# Designing a nanobody against a YbjN domain-containing protein

The target is a YbjN domain-containing protein from Alphaproteobacteria.

Target sequence: MKHTKVENLDIPYNPLDVIEDIIISNGWEFERDKNKNLHVEVGGNWCEYQLSFGYNEANNIIYISCALDIRISQQKHKEVFSLLAKINEKLTLGHFEVWLEDGWPIYRCSIPFTPNLQLCKKQIERISALTLEECDKFYPAFQFLAWGDKDANESIRNLMLETKGEV

Starting nanobody, numbered sequentially along the chain: QVQLQESGGGLVQPGGSLRLSCAASGSDLRFDIAGWYRQVPGKERELVATISSGGKTEFADSARGRFTISRGNAKNTVYLQMNNLKPEDTAVYYCWSLSLGEYVESTWGQGTQVTVSS

Predicted starting complex, target first:
């Protein structure tokens, strides 16, 4: 039997169009920039997050970024590197980084996909929710470092009140 | 491919005002974090003001209350309005942006001189 497979269908596919549908279904306000990146404002526990989606067509990679609205002064940059190491070892997806010239913490996650397959909307929704959850979870650690006299260990200790039956 | 061009610098008397402009090409500043830094010879470049993509502004203590930062409507431009200028404000002022999306990129302008003297 000669076969026709959906996987063999060579239809151009921009995953950001699928992501836009998800954003619309969630009732989130969004805009596209001239490079077709998606920018979404989503309310969080600490601030209104700007969630950004980009697509690298050459490598078939979707980028998810979220900038925290905290600026960390240049005098604390060594402390922020130690904090980043401690935070990132606790993540299962993505990472936080701080750009030294401006001091803004940014969460980034890179997701490869197969162009000839449909992008799973539920997976994108899950990754977006995880992004916001990680930003909400770790926002106070950056806040403690930025505005307090706390070092990286102290900032993590003050944040991490895990209810696993300790103390 | 992002290029930033500053304008509006010059010589002004103490107490005077200047408006710096930063025009971008190759990017959409509406969605960037953008700002102004300044540098006095022999010192490190220091932050003056930033504006987030959502419009939240932050200022260095030396600028708060005297300077404002804004975006141009539908324009690829960021402005720094400097009022009540003091000799200590004399510096080269640099426009800066941070773009998010496919790439995270930091871009600097070439700088514009502001001189405050009698």
């Amino acid at each position: 039997m000669k076969h026709t497979k959906v996987e063999n269908l060579d239809i151009p596919y921009n995953p950001l169009d699928v992501i836009e549908d998800i954003i619309i279904s969630n009732g989130w306000e969004f805009e596209r920039d001239k490079n077709k990146n998606l920018h979404v404002e989503v309310g969080g526990n600490w601030c209104e997050y700007q969630l950004s989606f980009g697509y690298n067509e050459a490598n078939n990679i979707i980028y998810i970024s979220c900038a925290l609205d905290i600026r960390i002064s240049q005098q604390k940059h060594k402390e922020v590197f130690s904090l980043l190491a401690k935070i990132n070892e606790k993540l299962t997806l993505g990472h936080f980084e701080v750009w030294l010239e401006d001091g803004w913490p940014i969460y980034r996650c890179s997701i490869p996909f197969t162009p000839n397959l449909q992008l799973c909307k539920k997976q994108i929704e899950r990754i977006s929710a995880l992004t916001l959850e990680e930003c909400d979870k770790f926002y106070p650690a950056f806040q403690f470092l930025a505005w307090g006299d706390k070092d990286a260990n102290e900032s993590i200790r003050n944040l991490m009140l895990e209810t696993k039956g300790e103390v | 491919q992002v290029q930033l061009q500053e304008s509006g610098g010059g010589l002004v008397q103490p107490g005077g005002s200047l408006r710096l402009s930063c025009a971008a090409s190759g990017s959409d500043l509406r969605f960037d974090i953008a700002g102004w830094y300044r540098q006095v010879p022999g010192k490190e470049r220091e932050l003056v003001a930033t504006i987030s993509s959502g419009g939240k502004t932050e200022f260095a203590d030396s600028a708060r209350g005297r300077f404002t930062i804004s975006r141009g409507n539908a324009k690829n431009t960021v402005y720094l309005q400097m009022n009540n200028l003091k000799p200590e404000d004399t510096a080269v002022y640099y426009c800066w942006s941070l773009s998010l999306g496919e790439y995270v990129e930091s871009t600097w302008g070439q700088g514009t001189q502001v001189t405050v003297s009698s």

All structures here are computer models, and the effects on binding are predicted from them rather than measured.

## CDR1 and CDR3 against the target's strands

What happens when the nanobody takes F31Y in CDR1 and S106N in CDR3?

Result: The pair is predicted to impair binding severely. In the parent sequence, the best design so far, F31 rests against target E31, R32, D33 and H39, and S106 against target W99. Both side chains grow, but the mutant cannot be placed reliably, and neither change can be singled out.

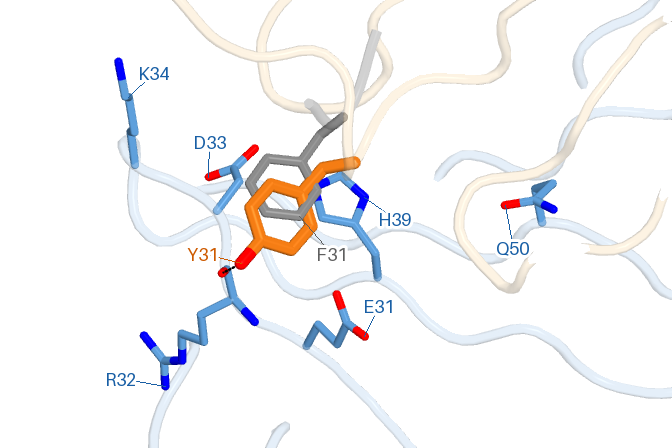
F31Y near target E31, R32, D33 and H39, with the old side chain gray, the new one orange and target residues blue. Dashes in these pictures mark polar contacts in a single prediction; the discussion ignores those that don't recur across predictions.

How does E102F in CDR3 fare?

Result: It underperforms in silico. Binder E102 hydrogen-bonds to target N56 and lies against Y55 and Y63, while its backbone bonds to target N37 and R108. Phenylalanine gives up the polar side chain, but there is no dependable model to show whether that is the cause.

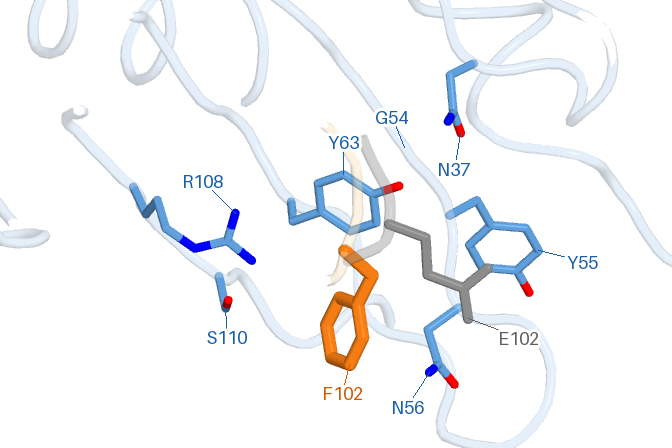
E102F near target N37, Y55, N56, Y63 and R108.

What do R30G and I33L do together in CDR1?

Result: They are computed to be strongly unfavorable. Binder R30 only grazes target E31, while I33 leans on target W104. Glycine might loosen the loop and leucine might fit differently, though the mutant's binding geometry is uncertain.

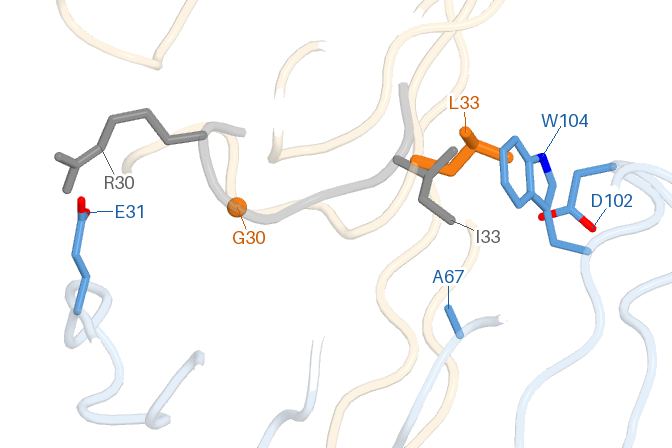
R30G and I33L overlaid on the parent pose, near target E31, D102 and W104.

Does L100I, an exchange of isomers in CDR3, matter?

Result: It is predicted to diminish binding. Binder L100 sits against target A67 and I106. No convincing pose emerges for the mutant, but with hydrophobicity preserved, branching closer to the backbone is a plausible problem.

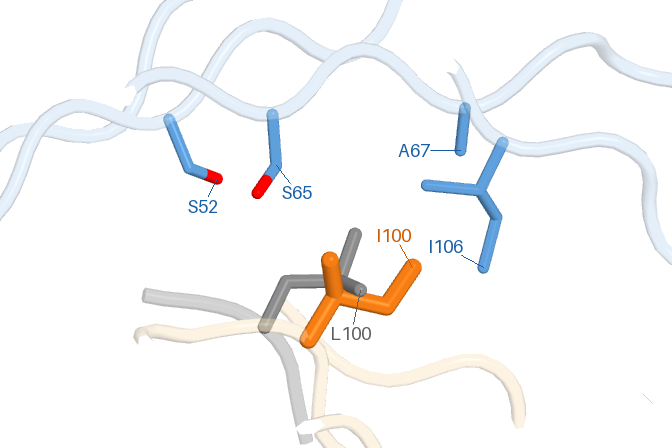
L100I near target S65, A67 and I106.

What if F31Y is paired with K56W in CDR2?

Result: This mutant is predicted to destabilize the complex. Tryptophan cannot keep the salt bridge from binder K56 to target D69, and tyrosine alters the ring beside target E31 and H39. Without a reliable structure, their shares are unclear.

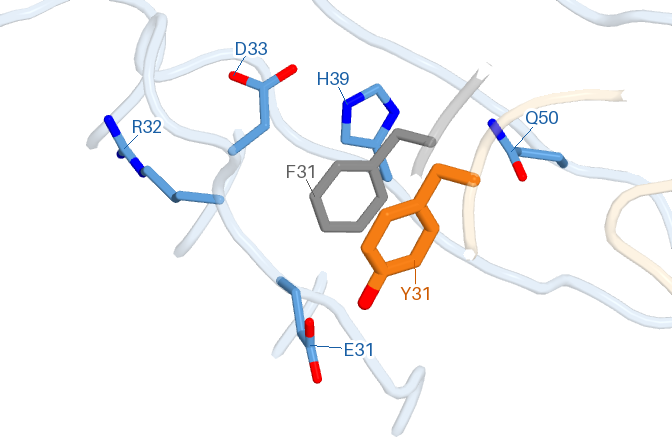
F31Y in the mutant that also carries K56W, near target E31, R32, D33 and H39.

And F31Y alone?

Result: It underperforms by a wide margin in silico. One added hydroxyl on the ring facing target E31, R32, D33 and H39 leaves the nanobody without a well-defined placement, so contacts offer no explanation. The starting nanobody remains the parent sequence.

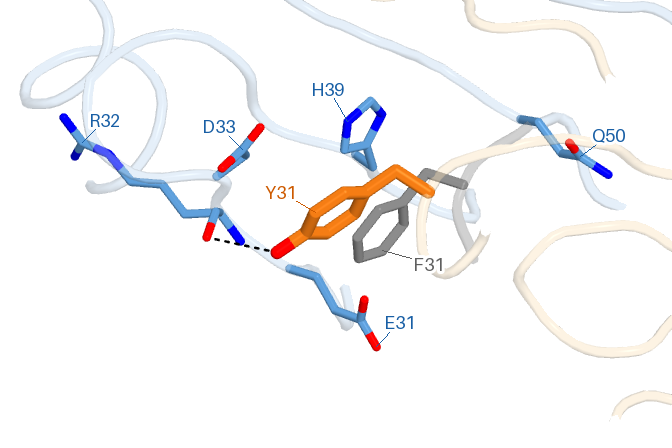
F31Y alone, near target E31, R32, D33 and H39.

## CDR2 and CDR3 around target Q50, W104 and R108

What follows from S53P in CDR2 with V104T in CDR3?

Result: The pair is predicted to improve binding, and both changes enter the parent sequence. Binder P53 lies against target Q50, to which serine had hydrogen-bonded. T104 keeps valine's branched shape and contact with target W99, reaches I106, and hydrogen-bonds to target E97, W99 and R108. A hydroxyl seems suited to this partly polar patch, although either change could supply the gain.

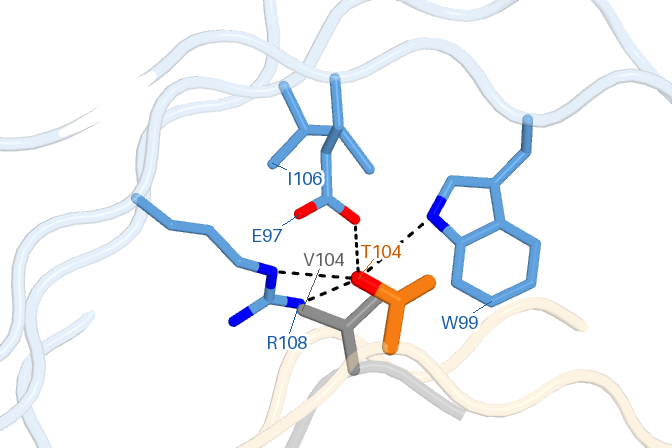
V104T among target E97, W99, I106 and R108.

What is the effect of T50S in CDR2?

Result: It is computed to be about neutral, and T50 stays. Both side chains merely brush target W104, so the methyl group appears to contribute little in this parent sequence.

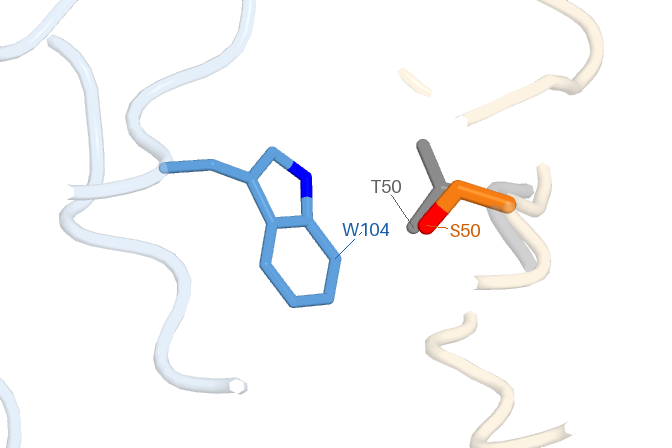
T50S beside target W104.

How does CDR3 respond to L100E?

Result: Binding is predicted to diminish sharply. Binder L100 touches target I106 and makes a backbone hydrogen bond to target S65. The mutant has no trustworthy pose, but a charge would probably be costly on this nonpolar surface. Together with L100I, this suggests that both leucine's shape and its hydrophobicity matter.

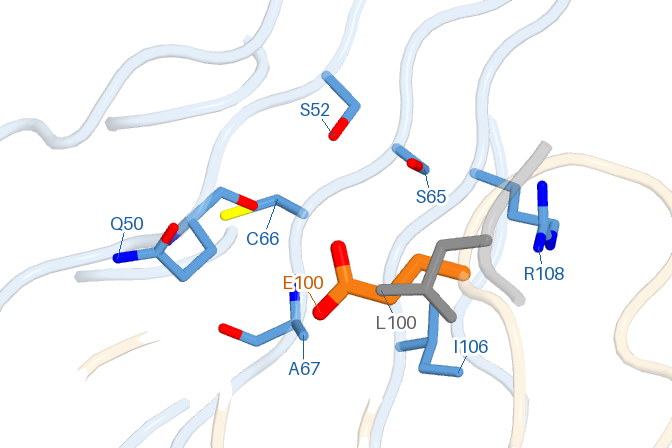
L100E overlaid on the parent pose, near target S65, A67 and I106.

What does E102F do with P53 and T104 in place?

Result: This time it outperforms the parent sequence in silico and is kept. Glutamate's hydrogen bond to target N56 goes, but the ring lies across target N56, I61 and Y63, and its backbone bonds to Y63 and R108. Binder T50, K56 and E58 also gain contacts with target W104. The reversal suggests that the two earlier changes help seat the loop where a ring can use this surface.

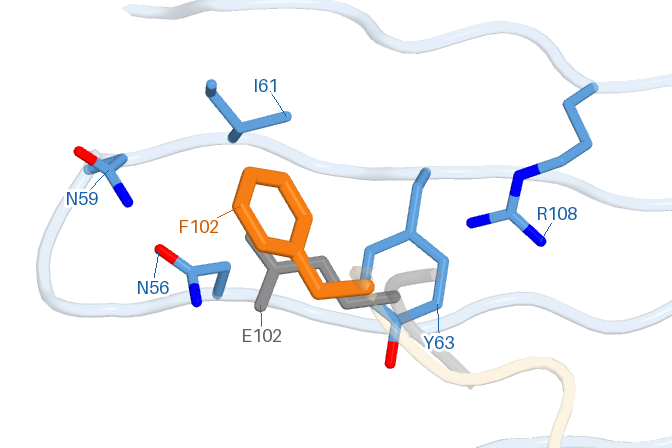
E102F near target N56, I61, Y63 and R108.

What about I33V in CDR1 with G54T in CDR2?

Result: The combination is computed to be unfavorable. Binder I33 spans target W104 and I106, whereas the shorter valine reaches only W104. T54 presses on target Q50, which glycine hardly met. Either lost nonpolar contact or added bulk in CDR2 could be responsible.

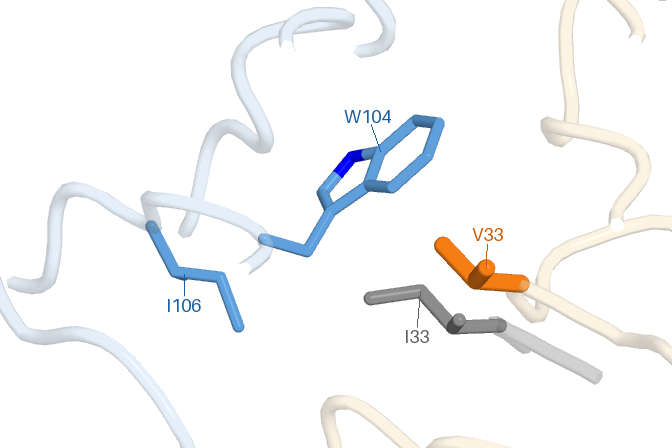
I33V near target W104 and I106.

How does G101L in CDR3 compare?

Result: It is predicted to destabilize the complex greatly. Leucine gains contact with target N37, S52, F53, G54 and Y63, but glycine's backbone hydrogen bond to target R108 disappears. Binder T50, K56 and E58 also lose contacts with target W104, suggesting that making room for leucine shifts the wider interface.

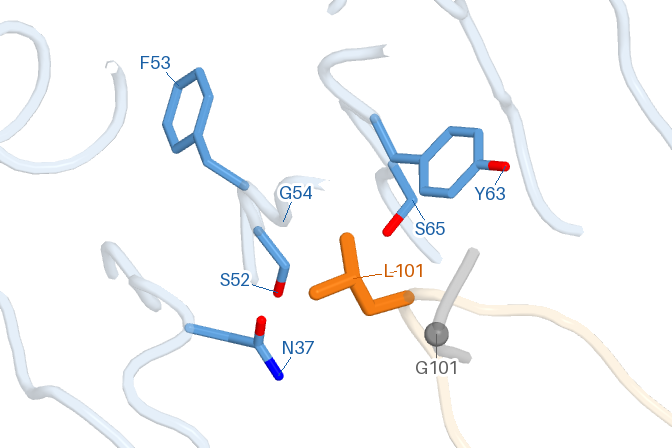
G101L near target N37, S52, F53, G54 and Y63.

## The CDRs near target D102, N37 and E31

What does W96H do at the base of CDR3?

Result: It is predicted to boost binding and joins the parent sequence. Tryptophan simply rests against target D102, whereas histidine hydrogen-bonds to it. Binder framework residue W108 also regains contact with target E101. A smaller, polar ring probably suits this acidic loop better.

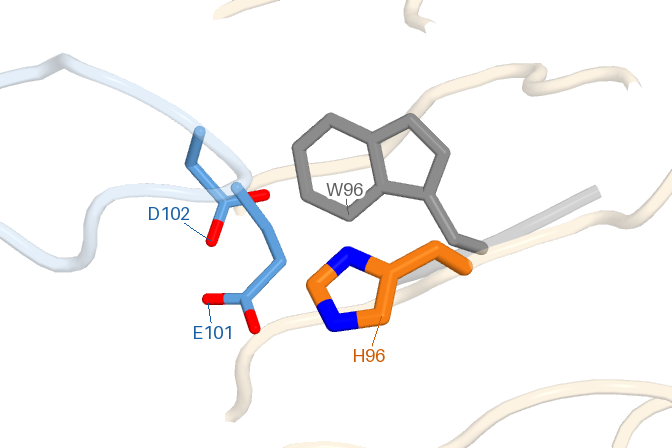
W96H beside target E101 and D102.

What comes of combining P53E in CDR2 with G101A in CDR3?

Result: The mutant underperforms in silico. Binder E53 keeps proline's contact with target Q50 but loses A67. A101 touches target N37 and, like leucine before it, forfeits the backbone bond to target R108, although binder S99 picks one up. Binder F102 also slips off target I61. This fits a preference for glycine at 101, but P53E may contribute too.

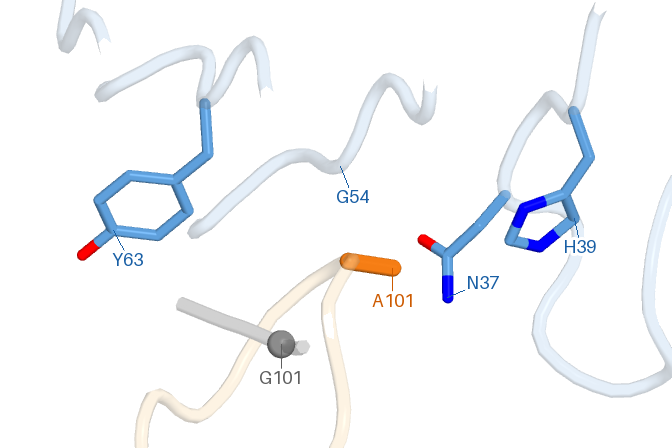
G101A near target N37, H39, G54 and Y63.

How does F31Y fare alongside S52G in CDR2?

Result: Together they are predicted to stabilize the complex, and both are kept. Y31 hydrogen-bonds to target E31, which phenylalanine only touched, and retains contact with D33 and H39. G52 largely gives up serine's contact with target W104, while binder P53 now meets that ring. Since F31Y alone was strongly unfavorable in the starting nanobody, its acceptance here probably depends on S52G, the changes already carried forward, or both.

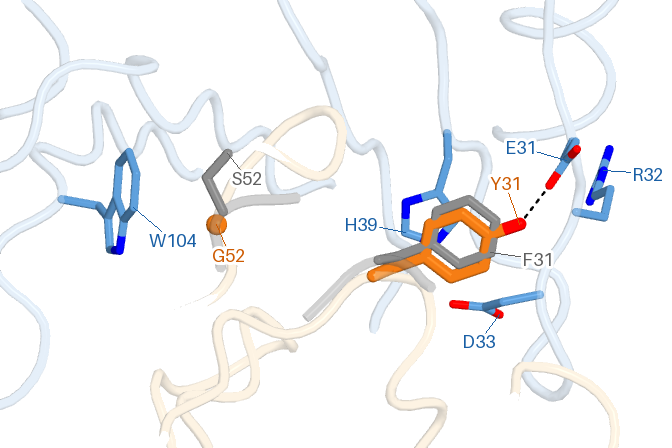
F31Y and S52G near target E31, D33, H39 and W104.

## The interface as a whole

The best design carries F31Y, S52G, S53P, W96H, E102F and V104T. It far outperforms the starting nanobody in silico, and its interface is modelled with confidence.

Final sequence: QVQLQESGGGLVQPGGSLRLSCAASGSDLRYDIAGWYRQVPGKERELVATIGPGGKTEFADSARGRFTISRGNAKNTVYLQMNNLKPEDTAVYYCHSLSLGFYTESTWGQGTQVTVSS

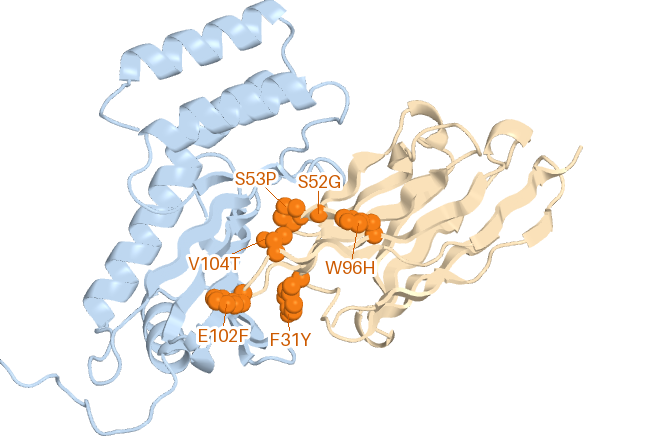
The final complex, with the target pale blue, the binder pale orange and side chains that differ from the start as orange spheres.

What does this target want from a binder?

In CDR3, the predictions favor leucine at 100 against target I106, glycine at 101 with its backbone bonded to target R108, and an aromatic ring at 102 over target N56, I61 and Y63. They also favor compact hydrogen-bonding side chains: histidine at 96 for target D102 and, tested only alongside P53, threonine at 104 for target R108.

In CDR1 and CDR2, the favored design surrounds target W104 with binder I33, T50, P53, K56 and E58. It keeps K56 beside target D69 and, with glycine at 52, offers the Y31 hydroxyl to target E31.

The predictions argue against glutamate or isoleucine at binder position 100, and against bulk at 101 even when it adds local contacts. F102 and Y31 are favored only in the company of other changes, so a change rejected in one parent sequence can be worth testing again in another.